Binding the edge strand of a bacterial PaaI thioesterase

A phenylalanine sat at the heart of this site, at the end of an exposed β-strand and beside a helix bearing a proline and a methionine. It belonged to our target, a bacterial PaaI family thioesterase, against which we ranked variants of a 65-residue minibinder. All structures and outcomes here were computed rather than measured, and real binding may differ.

The target sequence was: MPRMTIADIEALMDRHFPDWRNFSTLEGLTDRELTLRMPFKTQLLRTGGTISGPAMMALADTAAYFMTLALAGPVPGAATANLDIHFLARPRPGDIIATARMLRLGRRLAVSTVELRSDGSEDVVAHATVTYALPSRDAAH

The starting binder was: QIEDPDNDWVHWRGTTVDFYDEQGRLRQLMILEKEVEHEGRRYLWIHRLIDWQDKPVEIEVRELP

Backbone model:
């Protein structure tokens, strides 16, 4: 069972990062998987009509952060230690769906994978591995 | 003279690095890179971007061994 519900994550994000709702919608959470949607906006397009790489990186980072919160509990001070993304196919204009899964949750590090897909497509357009550094539990109060 | 590999990010790789700016604020540097081949030589094409913004602050091209 996740340590934070969708509502718990949303409340924490409203307190600490209130612009998060402009960027994404948290749509799903299970024991293993988190689903985050990036709504389509024309500002996300590059010249040539493809969705911005930096926007997709931000979505992957956010999905991994939410996956980390869900399983580790409320650690708003967790920070990205590493994000590595490969862009595999051209996304269609439209919403992008990020699916995050925890690979390893340790005391100091949380490692997640994130797959990005255009809404309604089976094709993975980008794949990321994201590592979050966690504050020490022994010192955290 | 190789051209900027356009434009839909396919076959690019990205990473992030945290840094502190001159005001002590924590910022994110994104590094997007692609290997390109031009006239039998290999190059790494690199965009450096700040805080998830799409316009690069630096573009570097580095020849690979």
């Amino acid at each position: 069972m996740p340590r934070m519900t969708i509502a718990d994550i949303e409340a924490l994000m409203d307190r600490h990062f209130p612009d998060w709702r402009n960027f994404s919608t948290l749509e799903g959470l299970t024991d293993r998987e988190l689903t985050l949607r990036m709504p389509f906006k024309t500002q996300l397009l590059r010249t040539g009509g493809t969705i911005s790489g930096p926007a997709m990186m931000a979505l992957a980072d956010t999905a991994a952060y939410f996956m980390t919160l869900a399983l580790a509990g409320p650690v708003p001070g967790a920070a990205t230690a590493n994000l590595d993304i490969h862009f595999l196919a051209r996304p269609r204009p439209g919403d992008i769906i990020a699916t995050a899964r925890m690979l390893r949750l340790g005391r100091r590090l949380a490692v997640s994978t994130v797959e990005l897909r255009s809404d309604g497509s089976e094709d993975v357009v980008a794949h990321a591995t994201v590592t979050y550094a966690l504050p020490s539990r022994d010192a955290a109060h | 003279q190789i051209e900027d590999p356009d434009n839909d990010w396919v076959h690019w790789r990205g990473t992030t690095v945290d840094f502190y700016d001159e005001q002590g604020r924590l910022r994110q540097l994104m590094i997007l890179e692609k290997e390109v081949e031009h006239e039998g030589r290999r190059y790494l094409w690199i965009h450096r971007l700040i805080d998830w913004q799409d316009k690069p602050v630096e573009i570097e091209v580095r020849e690979l061994p």

In the starting model, the binder's first strand paired with the target's edge strand at L83, I85 and that phenylalanine, F87. Binder W9, M30, L32 and W52 covered the neighbouring target helix. Each round began from the best design so far, the current lead.

Round one made W9K/L32M/W52F. The binder's loop residue W9 had touched target R46, G53, P54 and F87; L32, on its second strand, had touched target P54, M57 and F87; and its loop residue W52 had touched target M57, A58 and D61. In the prediction, the combination appeared highly detrimental to binding. No reliable pose emerged. Losing two large rings probably stripped away hydrophobic cover, although no single mutation could be blamed.

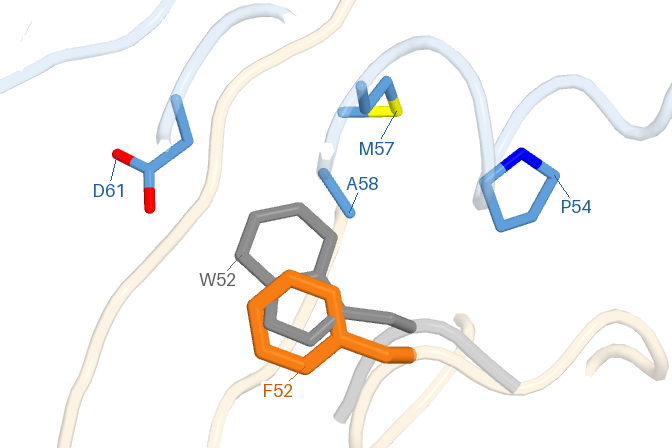
W52F is overlaid on the earlier pose, with the old side chain gray, the new one orange, and target P54, M57, A58 and D61 blue. These views use one predicted model apiece and draw its polar contacts as dashes; some don't hold up in repeat predictions, and the text doesn't count them.

Round two tried V10A/L32M/W52P, changing two of those positions along with binder V10, a loop residue resting on target A89 and R90. Predicted binding afterwards was weaker, and the binder could not be placed with confidence. Smaller side chains and a proline's backbone constraint were both plausible causes.

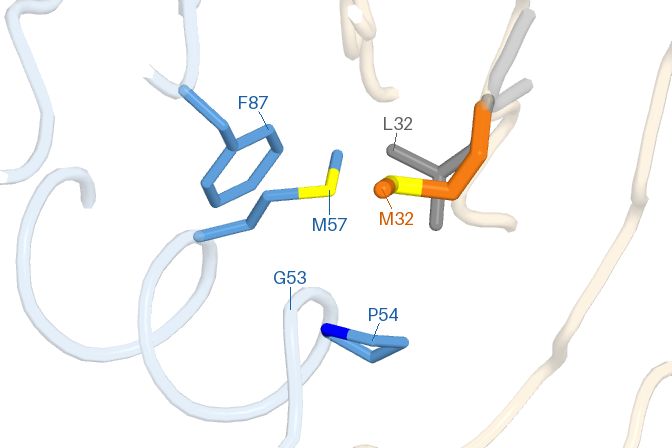
L32M is shown with target G53, P54, M57 and F87.

Round three tested G14M, at a first-strand glycine whose backbone bonded to that of target I85. The result was a looser predicted binder than the current lead. Its pose was uncertain, but a long side chain may have lacked room where the strands met.

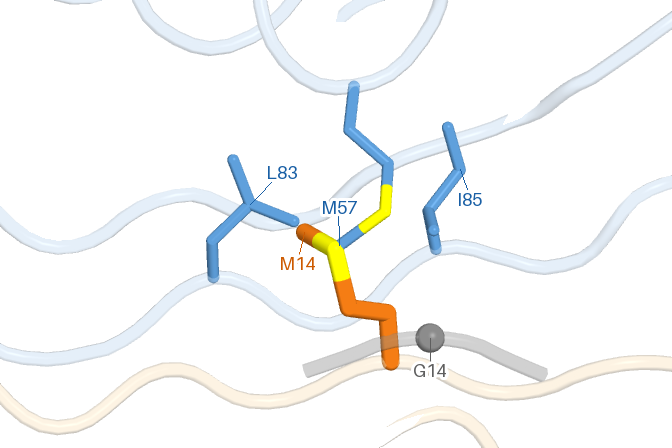
G14M is overlaid on the earlier pose beside target M57, L83 and I85.

Round four made L49Q on the third strand, where leucine had only grazed target P54. This appeared beneficial to modelled binding, and the variant became the current lead. Glutamine packed against P54, while binder W9 gained contact with target S52 and a hydrogen bond to the target I51 backbone. Binder T15 traded target D84 for a bond to the L83 backbone, and binder W52 lost target M57 and D61. Glutamine's longer reach may have seated the binder better around the proline.

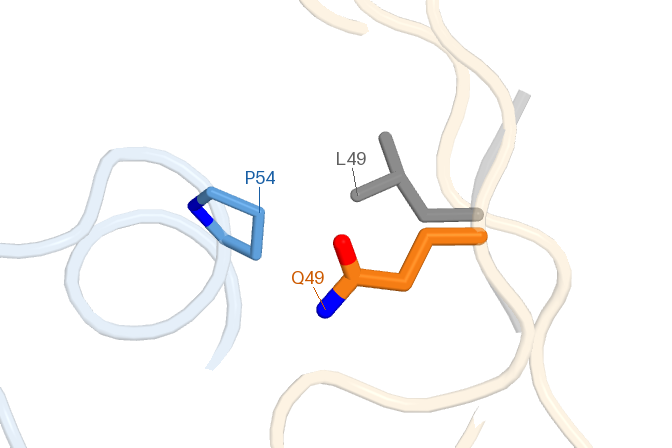
L49Q is shown with target P54.

Round five changed that same P54 contact with Q49K. Binding after this mutation was predicted to be weaker, with no dependable pose. Since both neutral residues did better or at least docked convincingly, a positive charge may have been costly beside the nonpolar proline.

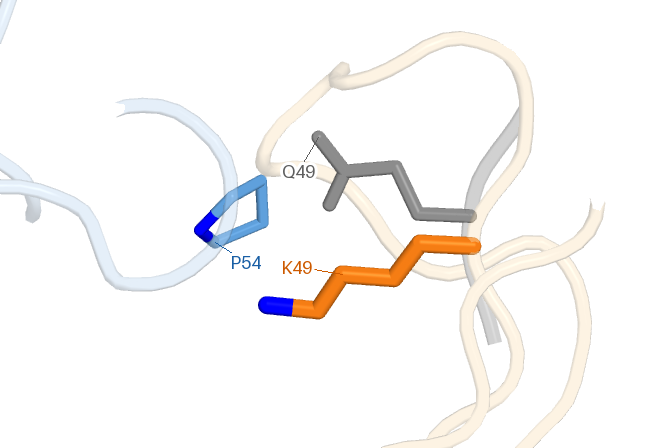
Q49K is shown beside target P54.

Round six evaluated T16S/D18E/L32V. On the first strand, T16 had leaned on target L83 and D18 had skimmed target A79 and T80, while binder L32 covered target G53, P54, M57 and F87. The outcome was a far looser predicted binder. No trustworthy pose remained. Valine may have been too short for the hydrophobic patch, but its effect was not isolated.

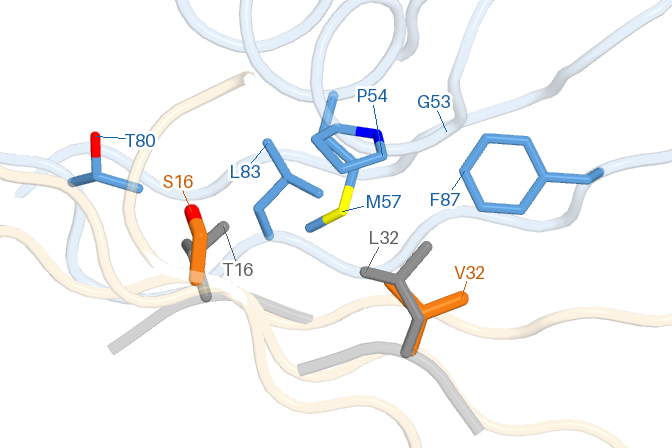
L32V and T16S are shown with target G53, P54, M57, T80, L83 and F87.

Round seven made H11I, where the first strand paired backbone to backbone with target F87. It appeared detrimental to predicted binding and left the placement unresolved. Isoleucine can form the same backbone bonds, so the contacts did not explain the loss.

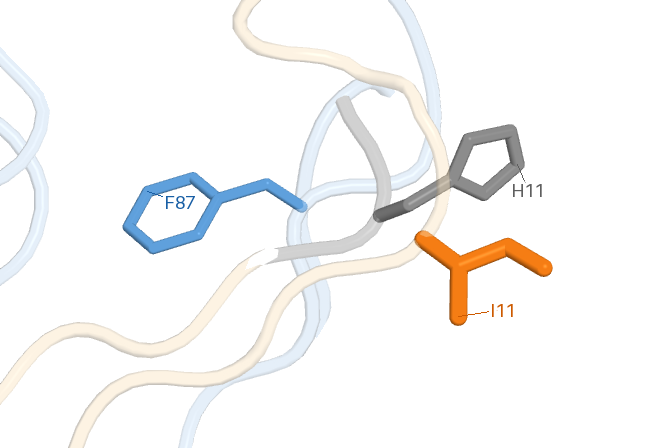
H11I is shown with target F87.

Round eight tried Q28Y, replacing a second-strand glutamine that hydrogen-bonded to target D61. Computed binding was weaker. Tyrosine merely brushed target T80; binder T15 shifted from target L83 back to D84, and binder M30 left target A58. The likely cost was the missing hydrogen bond to the aspartate.

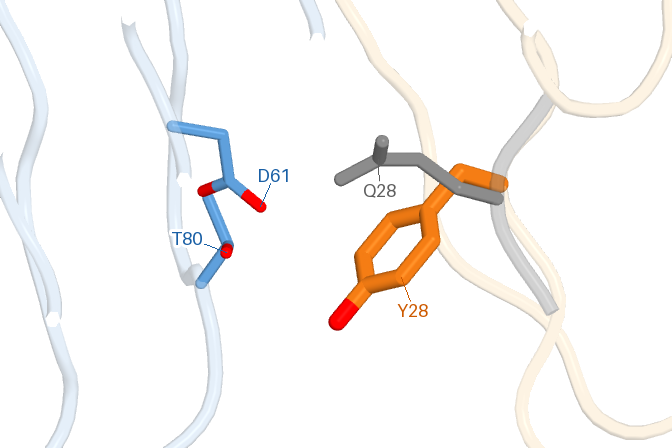
Q28Y is shown with target D61 and T80.

Round nine examined T16A, trimming the threonine that lay against target L83. This gave a far tighter predicted binder, which became the current lead. Alanine still touched L83 and also paired with its backbone. Binder D6 gained a salt bridge to target R46, and binder V17 reached target A81. Against that, binder D18 approached the like-charged target D61, and binder T15 and M30 lost their links to target L83 and A58, respectively. A small nonpolar side chain probably let the strands close together. Serine was small too, but it was polar and had come with other mutations.

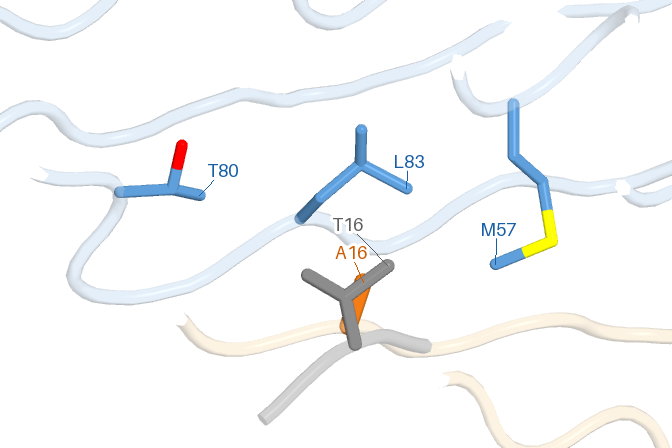
T16A is shown with target M57, T80 and L83.

Round ten made D6S/V17S/I31F. Loop residue D6 had held that bridge to target R46, first-strand V17 had touched target A81, and second-strand I31 had scarcely reached target M57. The set appeared beneficial in the prediction and was carried forward. All three new residues made only glancing contact: S6 with target T50, S17 with target T80 and A81, and F31 with target M57. These contacts did not account for the gain.

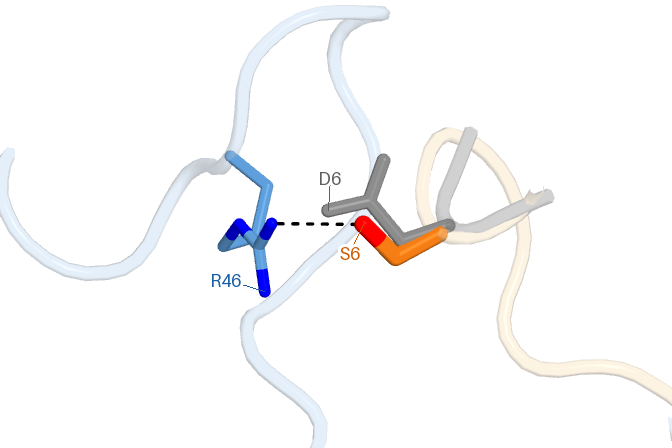
D6S is shown with target R46.

Round eleven tried W9Y. The tryptophan had nestled among target R46, S52, G53, P54 and F87 and bonded to the I51 backbone. Expected binding was about the same, so the current lead kept W9. Tyrosine lost the hydrogen bond but preserved the packing and added target T50, suggesting that either aromatic ring could fill this space.

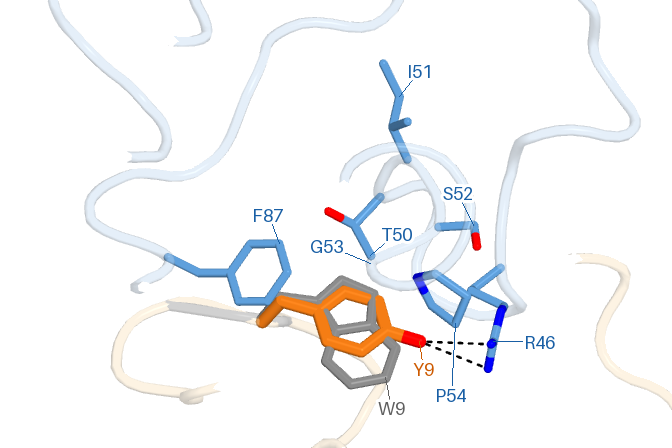
W9Y is shown with target R46, T50, I51, S52, G53, P54 and F87.

Round twelve tested H47W, at a third-strand position with no stable target contact. The variant was modelled as a looser binder than the current lead. Tryptophan lay against target R46, which also gained a hydrogen bond from the binder's S6 backbone. Added contacts did not explain a loss, though the bulky ring may have crowded its surroundings.

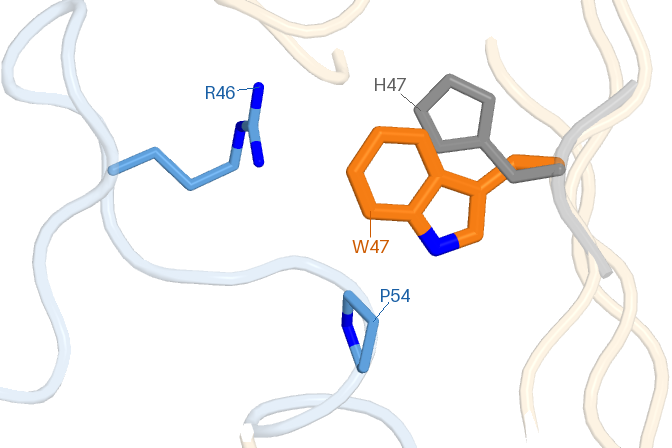
H47W is shown with target R46 and P54.

Round thirteen made Q53N, in a binder loop without a lasting hold on the target. It appeared inconsequential for predicted binding and was not kept. Asparagine made no lasting contact either, which probably explained the indifference.

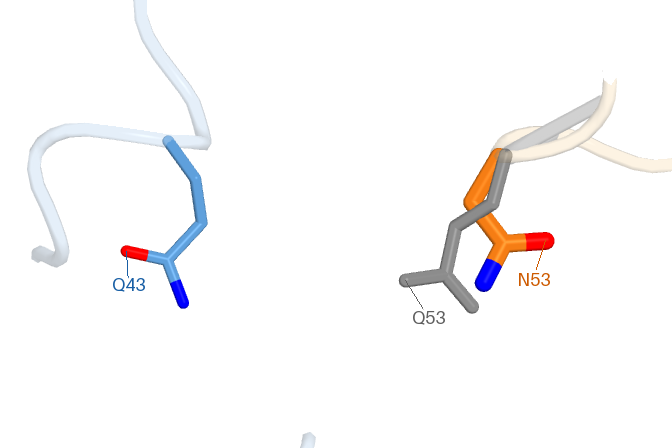
Q53N is shown with target Q43.

Round fourteen combined S17D/D18A/Q28H. Binder S17 had brushed target T80 and A81. Binder D18 had touched target A79 and hydrogen-bonded to the T80 backbone, close to target D61, the partner of binder Q28. Binding afterwards was predicted to be weaker. D17 bonded to target N82, A18 to the target A81 backbone, and H28 to the target T80 backbone. Binder W52 regained target M57 and D61, but binder W9, L32 and Q49 lost target I51, G53 and P54, respectively. Those losses, with that of the D61 hydrogen bond, may have outweighed any relief of charge repulsion.

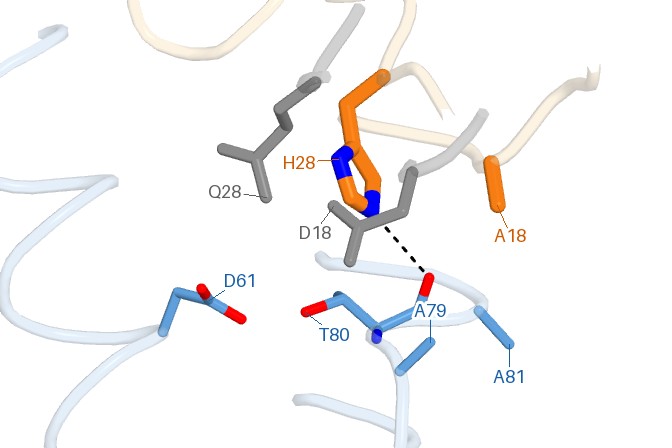
D18A and Q28H are shown with target D61, A79, T80 and A81.

Round fifteen evaluated R13P/F31I/H47R. First-strand R13 had formed a salt bridge with target D84 and rested on H86; binder F31 had grazed target M57, and binder H47 had no regular partner. The result was a far looser predicted binder. Proline only skimmed target I85 and H86, while contacts at the other two positions were unchanged. Binder W12 lost its backbone bond to target F87 and binder L32 left target G53, although binder M30 gained target A58. Proline, lacking both a charge and a backbone NH, was the likeliest cause, but was not tested alone.

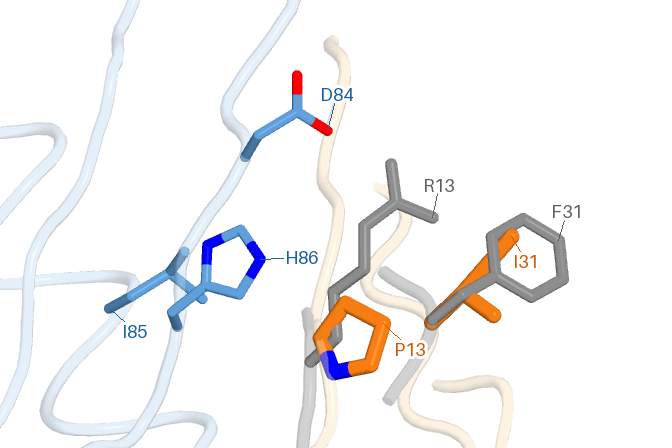
R13P and F31I are shown with target D84, I85 and H86.

Round sixteen made V10A/L26Y/H47F. Binder V10 had covered target A89 and R90, second-strand L26 had lightly touched target A78 and A79, and binder H47 remained unengaged. Together they appeared highly detrimental to predicted binding. Alanine kept only A89, while Y26 met target A79 and F47 met target R46. Binder T15 gained target D84, but binder W9 lost its bond to target I51 and binder D18 lost target A79. The new rings may have displaced better contacts.

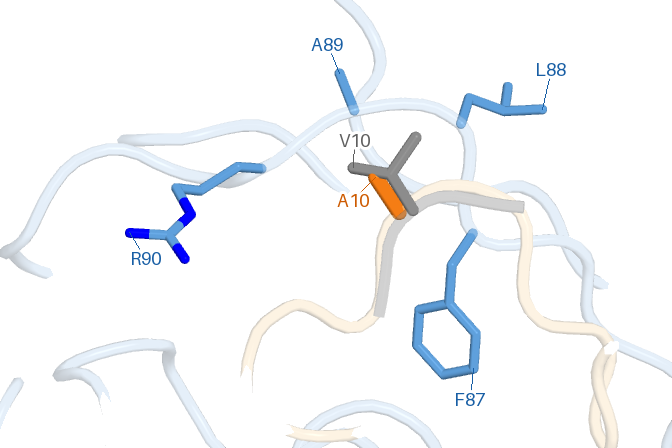
V10A is shown with target F87, L88, A89 and R90.

The best design was therefore the one from round ten, carrying D6S/T16A/V17S/I31F/L49Q. It had a confidently modelled interface and was predicted to bind far better than the start.

Its sequence was: QIEDPSNDWVHWRGTASDFYDEQGRLRQLMFLEKEVEHEGRRYLWIHRQIDWQDKPVEIEVRELP

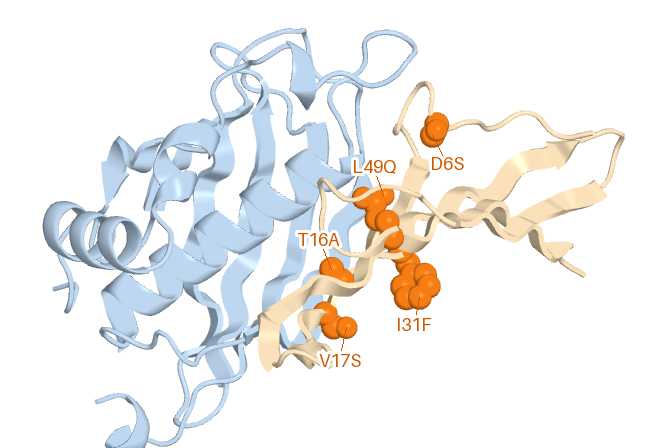
The whole complex is shown with the target pale blue, the binder pale orange, and side chains that differ from the start as orange spheres.

So what did this target want? The predictions favored an unbroken binder strand paired with target L83, I85 and F87, with glycine at binder position 14 and, especially, alanine at 16. Histidine was preferred to isoleucine at 11, and the best design kept R13 opposite target D84. Over the target's P54, M57 and F87 patch, they favored an aromatic ring at binder position 9 and glutamine at 49, supported by hydrophobic M30, L32 and W52. At the margins, binder Q28 supplied a hydrogen bond to target D61, while binder D8 and V10 met target R90.

The predictions disfavored bulk at binder positions 14 and 47, tyrosine at 28 and lysine at 49. Less directly, the combined mutations argued against proline in the pairing strand and against shrinking the hydrophobic side chains at 9, 10, 32 and 52.